Scientist: The target is an isochorismatase from Pseudomonadota, or possibly one domain of it: MRTAFIGLDYIIDIMHPQGKLARSASHALERNIIKKVNEVLEIAKLKNWLTIMVKVGFSAHYIEQPKHSPIFGKVHELGALKLGSEGTEFHPDLHVGNSLVLVKPRISAFYGTALDAALRANQIERVILGGVSTSWAVQSTARDAHDRDYQVYIVEEICAAGTQEEHLFSIQLMEKISTIVSVNELKNLL

The starting minibinder is: MVRYTNEELLKILEEFKRAIRESGDPDVSSSELTKFLVDQIRLDKGKDLTPDELLESALEQYRSR

Backbone model:
């Protein structure tokens, strides 16, 4: 089955302790998601899967920022999610490699990006998701991918949220539209 | 500027958890200790602490609260 791995928002501002919007940083650290996503990227390489790493960000002038948004509307006051800053760099220990890199201006990785075009051009049938946060970028992208008729898999071990409870509830909701897998189960996918 | 590798942070966290549980708070949750360490990293902005100095600072702050 033609497959893509999509890693969502493994960037300093979102998931690193020194990030400006890093409400998920302690959960991400405790679960060691960086090491585990590197394991997933290695699996993807061995299986010859397309790998796509996505970051949320706004230009230096914040022209793409929705000022009315409760979650995005004040990020410019913090200098957060500013493309070209350290905050929108991938975690330095993340093995991005030859992955396609996309920048998204919203929560879903499909919104305002070349993601769907890239997946269709490569005849992708199955998407495998991980990222931060489980309840926002991951869930929004999972629901969007489901509604586009992709087979959706979620690697639970590489996701993090503001709390374990938020994470587990989001996983529970996504079980209705996706297959939840471990890193070990991912190794055995055909 | 990111000052710590993922492996360094995990090592500091493991040592911090062990030290606190052995010396006085055996029942404190893993998530509480992790959040405390992450908060200390944020309070140290502008400081240039080595991993060992971060661990010692975090232990001192935790024990003094």
């Amino acid at each position: 089955m033609r497959t893509a791995f999509i890693g969502l928002d493994y960037i300093i501002d979102i998931m690193h302790p020194q990030g400006k919007l890093a409400r998920s940083a302690s959960h991400a650290l405790e679960r060691n998601i960086i090491k585990k996503v590197n394991e997933v990227l290695e699996i993807a390489k061995l299986k010859n899967w397309l790998t796509i790493m996505v970051k949320v960000g706004f230009s230096a002038h914040y022209i793409e920022q929705p000022k009315h948004s409760p979650i995005f509307g004040k990020v410019h006051e913090l200098g957060a999610l500013k493309l070209g800053s350290e905050g929108t760099e991938f975690h330095p220990d993340l093995h991005v490699g030859n992955s396609l890199v996309l920048v998204k201006p919203r929560i879903s990785a499909f919104y305002g990006t070349a993601l769907d075009a890239a997946l269709r051009a490569n005849q992708i049938e199955r998407v495998i998701l991980g990222g931060v946060s489980t309840s926002w970028a991951v869930q929004s992208t999972a629901r969007d991918a489901h509604d586009r008729d992709y087979q959706v898999y979620i690697v639970e071990e590489i996701c993090a949220a503001g709390t374990q409870e938020e994470h587990l509830f989001s996983i529970q909701l996504m079980e209705k539209i996706s297959t939840i897998v471990s890193v070990n189960e991912l190794k055995n996918l055909l | 500027m990111v000052r710590y590798t993922n492996e360094e942070l995990l090592k500091i966290l493991e040592e911090f958890k062990r030290a606190i549980r052995e010396s006085g708070d055996p029942d404190v949750s893993s998530s509480e200790l992790t959040k405390f360490l992450v908060d200390q990293i944020r309070l140290d902005k502008g400081k240039d602490l080595t991993p060992d100095e971060l661990l010692e600072s975090a232990l001192e702050q935790y024990r003094s609260r």

Where does it sit?

Colleague: Its N-terminal loop lies along target Ile12, His16, Gln18, Glu86 and Pro92. Its first helix meets target Pro17, Leu29, Asn32, Ile34 and Asp93, and its second covers Pro17, Gln18, Ser26 and Glu30. These structures and all the effects described come from a prediction model, and real binding may differ.

Scientist: What does Glu7Leu do, in the binder's first helix?

Colleague: It is predicted to weaken binding greatly. Glu7 only grazes target Asp93, yet with leucine the model cannot place the binder reliably. So faint a contact doesn't explain the loss, and the starting design remains the incumbent.

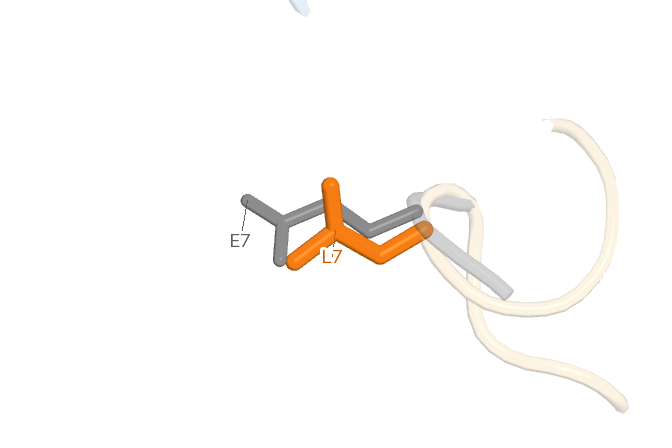
Glu7Leu, with no target residue near enough to draw; close-ups show the old side chain in gray, the new in orange and target residues in blue. Each close-up shows one of several predicted models, with close polar atoms joined by dashes; the discussion ignores those that don't recur across predictions.

Scientist: And Arg42Asp, in the second helix?

Colleague: Predicted binding is about the same. The arginine skims target Pro17, Gly19 and Ala22, while aspartate makes no lasting contact, and binder Ile41 loses target Gln18. Those contacts seem to matter little. The incumbent stays.

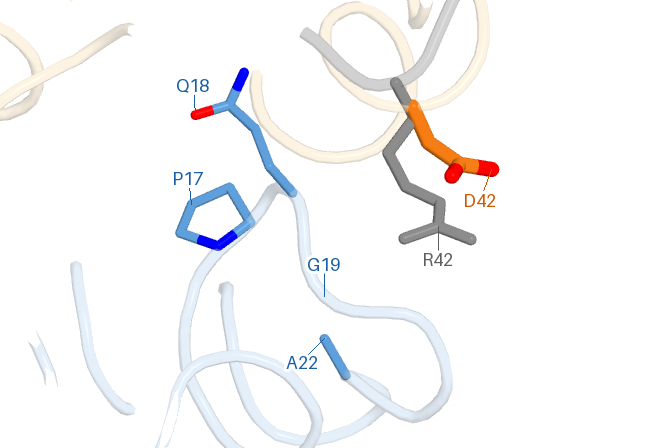
Arg42Asp beside target Pro17, Gln18, Gly19 and Ala22.

Scientist: What about Thr5Asn, in the N-terminal loop?

Colleague: There is no real change in predicted binding, so it isn't kept. Both small polar side chains merely brush target Asp93. Binder Val2 gains contact with target Gln18, to no evident benefit.

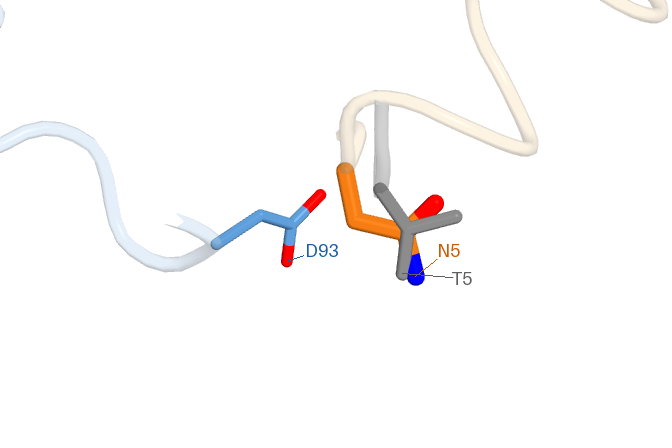
Thr5Asn near target Asp93.

Scientist: And Thr5Arg?

Colleague: That is predicted to strengthen binding. Where threonine hardly reaches, arginine lies against target Pro92 and Asp93 and forms a salt bridge with the aspartate. Length and positive charge probably both help. This design becomes the incumbent.

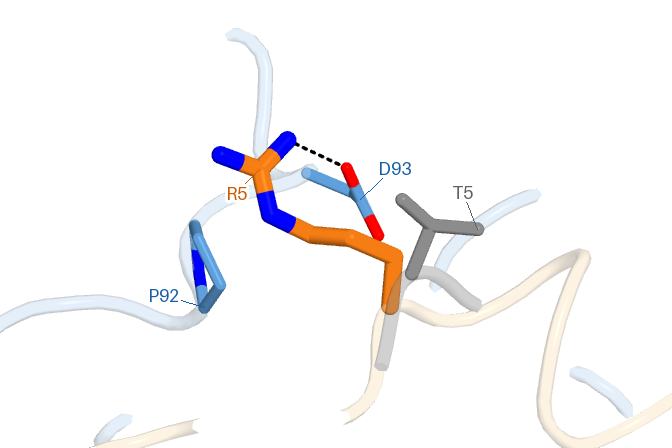
Thr5Arg with target Pro92 and Asp93.

Scientist: How does Arg42Ala fare on that background?

Colleague: Binding is expected to hold level. In the incumbent, Arg42 hydrogen-bonds to the backbone of target Ala22, whereas alanine just grazes Pro17. That bond appears dispensable, though removing it gains nothing, and arginine stays.

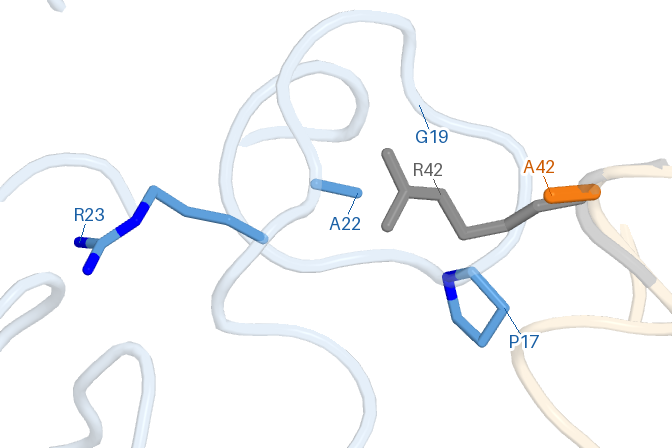
Arg42Ala beside target Pro17, Gly19, Ala22 and Arg23.

Scientist: What happens with Val38Met, in the second helix?

Colleague: Predicted binding weakens sharply. Valine nestles against target Pro17, Ala25 and Ser26; methionine trades Ala25 for Leu29. New hydrogen bonds, from binder Arg5 to the target Pro92 backbone and binder Thr34 to target Glu30, don't compensate. The spot may suit a compact side chain, and the incumbent keeps valine.

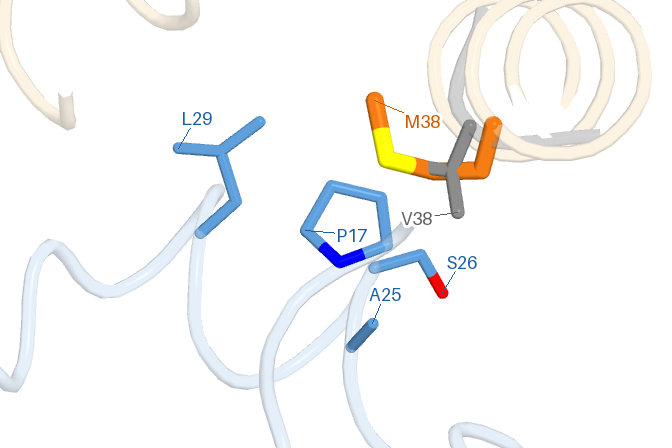
Val38Met among target Pro17, Ala25, Ser26 and Leu29.

Scientist: And Arg5Asn together with Val38Ile?

Colleague: The pair is predicted to weaken binding greatly and is dropped. Asparagine gives up the salt bridge to target Asp93 and the packing with Pro92, while isoleucine keeps valine's partners. Binder Tyr4 loses target His16 and Gln18, and binder Asn6 loses target Ile34, although binder Met1 and Arg42 gain hydrogen bonds. The earlier position 5 designs suggest that losing arginine accounts for part of the fall. Isoleucine's extra bulk may contribute, but it isn't tested alone.

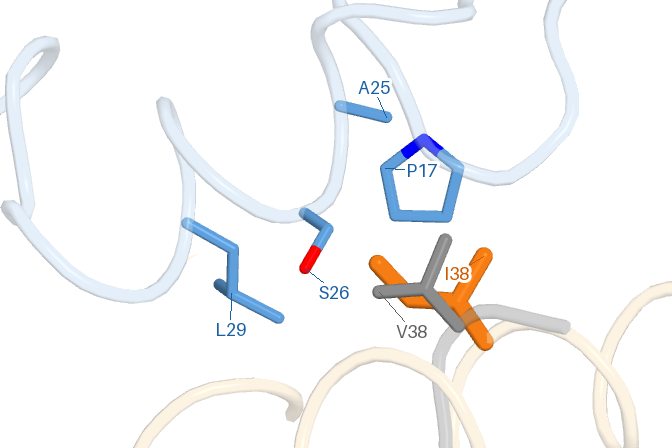
Val38Ile among target Pro17, Ala25, Ser26 and Leu29.

Scientist: What about Val2Lys with Arg42Asn?

Colleague: Together they are predicted to strengthen binding, giving a new incumbent. Position 2 exchanges packing against target Ile12 and His16 for a backbone hydrogen bond to Gln18. Position 42 switches its hydrogen bonding from the backbone of target Ala22 to that of Pro17 and Gly19, a role that suits a short amide.

The binder's loop also rearranges. Its Arg3 gives up a backbone bond to target Gln18 but gains Ile12 and a salt bridge to Glu86, and its Met1 trades a bond to target Glu86 for packing with Gln18. Neither substitution can be credited separately.

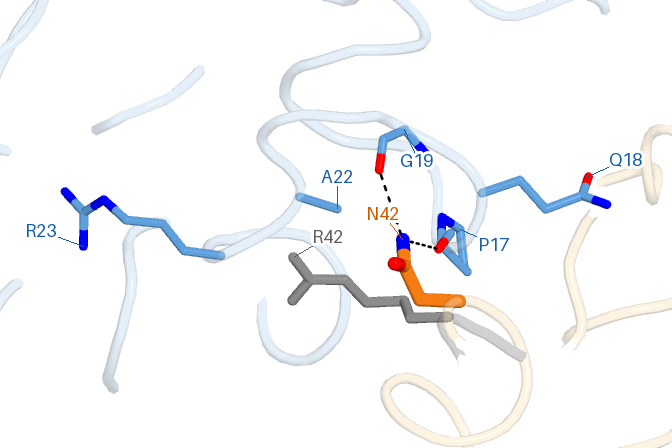
Arg42Asn beside target Pro17, Gln18, Gly19, Ala22 and Arg23.

Scientist: Does Met1Arg matter?

Colleague: Predicted binding hardly moves. Methionine rests against target Gln18, arginine finds no stable partner, and binder Lys2 loses its backbone bond to Gln18. The tip of the chain seems to contribute little. The incumbent stands.

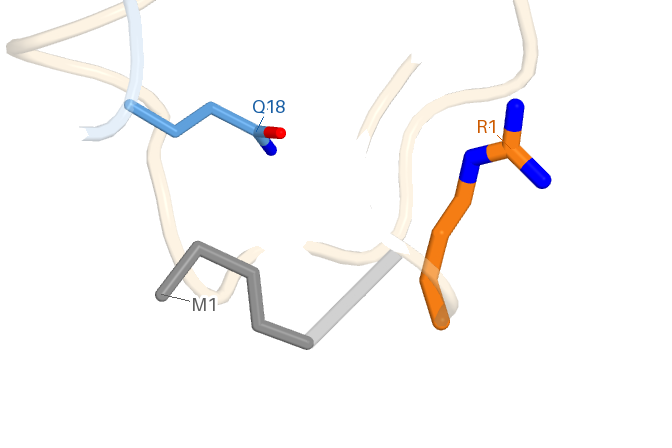
Met1Arg near target Gln18.

Scientist: And Arg5Met?

Colleague: It is predicted to weaken binding, so arginine stays. Methionine still lies against target Pro92 and Asp93, but cannot form the salt bridge. That suggests the charge matters beyond simply reaching the surface.

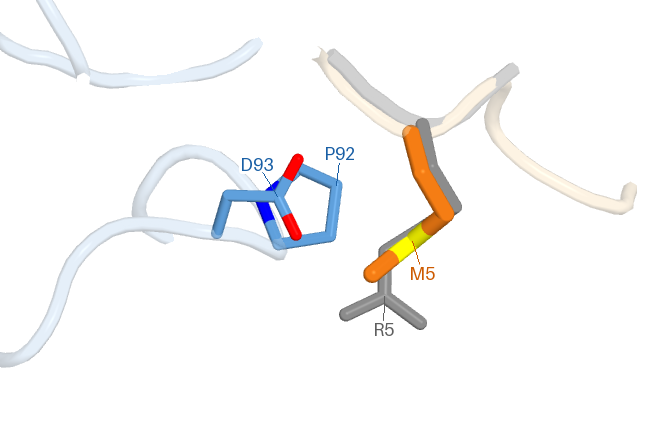
Arg5Met with target Pro92 and Asp93.

Scientist: What does Tyr4Leu do, next door?

Colleague: It leaves predicted binding essentially unchanged and isn't adopted. Both residues make backbone hydrogen bonds to target His16 and Gln18 and lean on Gln18, though binder Met1 loses its contact there. The position probably works largely through its main chain, without needing a ring.

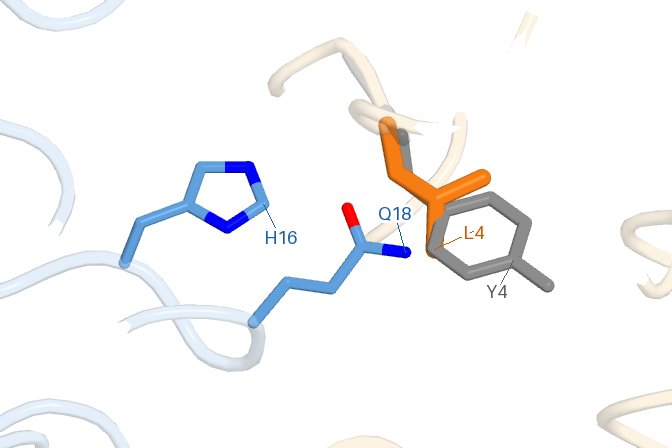
Tyr4Leu with target His16 and Gln18.

Scientist: And Lys35Leu, in the second helix?

Colleague: Binding is expected to be much the same. Lysine makes only glancing contact with target Ser26, while leucine presses against it and adds a backbone hydrogen bond. The closer contact brings no evident gain, and lysine remains.

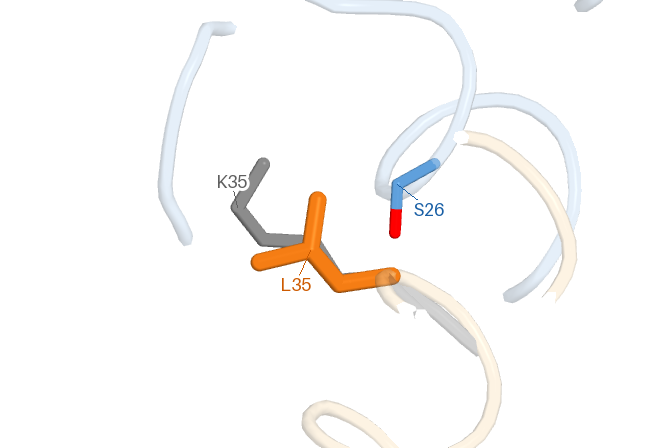
Lys35Leu beside target Ser26.

Scientist: What about Lys35Thr?

Colleague: Predicted binding is level again. Threonine replaces lysine's light touch with side-chain and backbone hydrogen bonds to target Ser26. Perhaps these only replace bonds to water. The incumbent is unchanged.

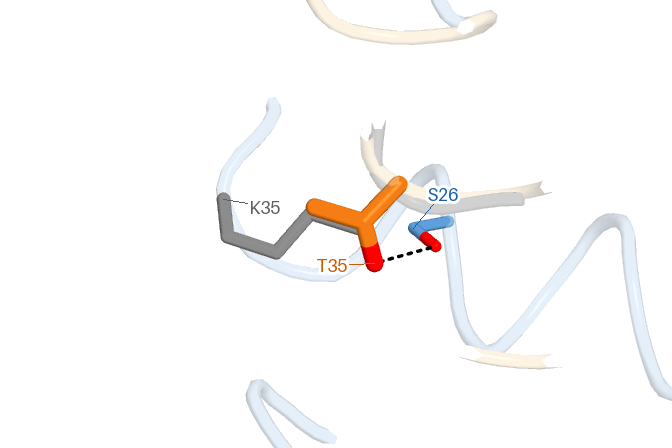
Lys35Thr beside target Ser26.

Scientist: How does Arg3Tyr fare, in the loop?

Colleague: The prediction is for stronger binding. Arginine lies against target Ile12 and His16 and forms a salt bridge with Glu86. Tyrosine gives up the bridge but packs against Ile12, His16, Gln18 and Glu86. A broad ring seems to fit this patch better than a flexible charged chain. This is now the incumbent.

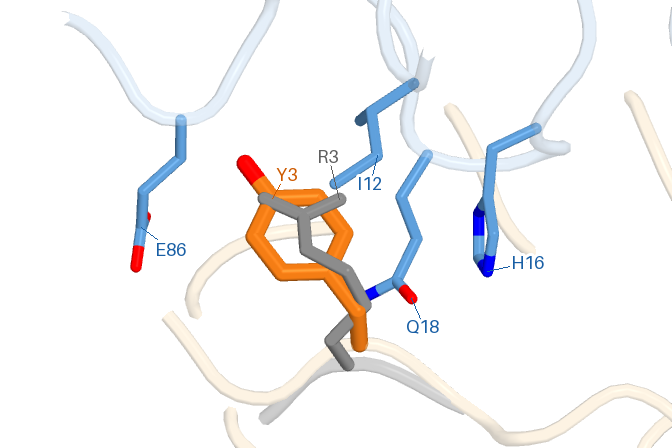
Arg3Tyr among target Ile12, His16, Gln18 and Glu86.

Scientist: And Leu13Phe, in the first helix?

Colleague: That is predicted to weaken binding and is not carried forward. Leucine touches target Leu29, whereas phenylalanine holds no consistent target contact. The rigid ring may be unable to settle where leucine does.

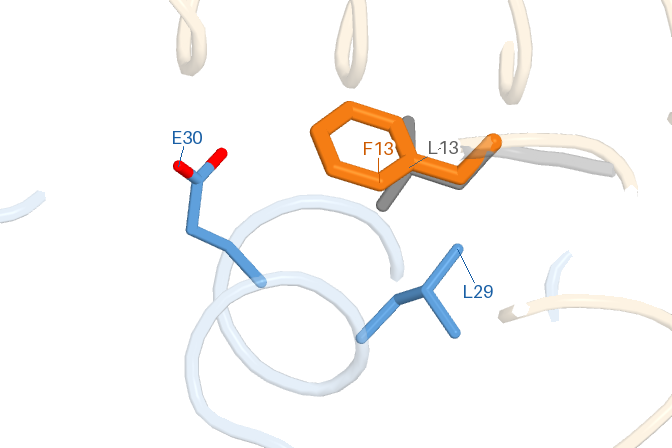
Leu13Phe near target Leu29 and Glu30.

Scientist: What about Leu10Met, a turn earlier?

Colleague: Predicted binding is about equal. Methionine keeps leucine's contact with target Leu29 and also reaches Asn32. Either aliphatic side chain appears adequate, and leucine stays.

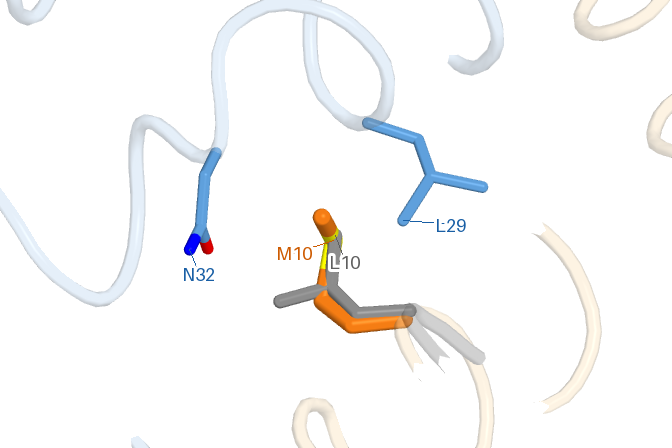
Leu10Met with target Leu29 and Asn32.

Scientist: Which design is best overall?

Colleague: The one carrying Val2Lys, Arg3Tyr, Thr5Arg and Arg42Asn. It is predicted to bind far more strongly than the start, and its interface is modelled with confidence. Its sequence is: MKYYRNEELLKILEEFKRAIRESGDPDVSSSELTKFLVDQINLDKGKDLTPDELLESALEQYRSR

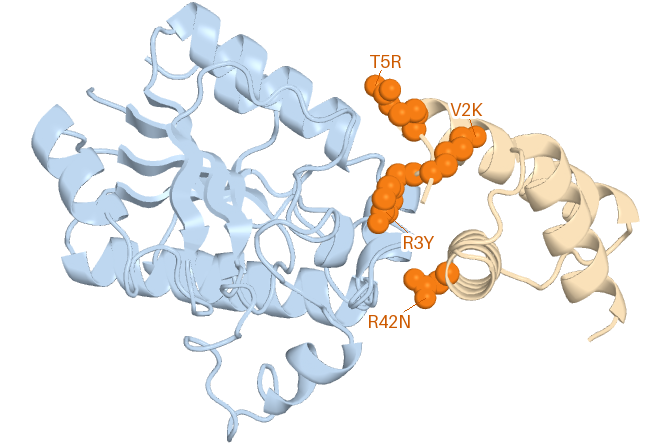
The final complex, with the target pale blue, the binder pale orange and side chains that differ from the start as orange spheres.

Scientist: So what does this target want from a binder?

Colleague: In the binder's loop, the predictions favor a long, positive side chain at position 5 for target Asp93, an aromatic ring at 3 across target Ile12, His16, Gln18 and Glu86, and a backbone at 4 that bonds to target His16 and Gln18. Lys2 and Asn42 are favored as a pair.

In the helices, they favor compact valine at 38 against target Pro17, Ala25 and Ser26, leucine at 13, and leucine or methionine at 10, the last two positions facing target Leu29. Binder Asn6, Leu9, Ser30, Thr34 and Ile41 also line the interface, but their preferences are untested. Positions 1 and 35 tolerate the alternatives tried.

The predictions argue against methionine at 38, phenylalanine at 13, an uncharged residue at 5 and, for reasons the contacts don't reveal, leucine at 7.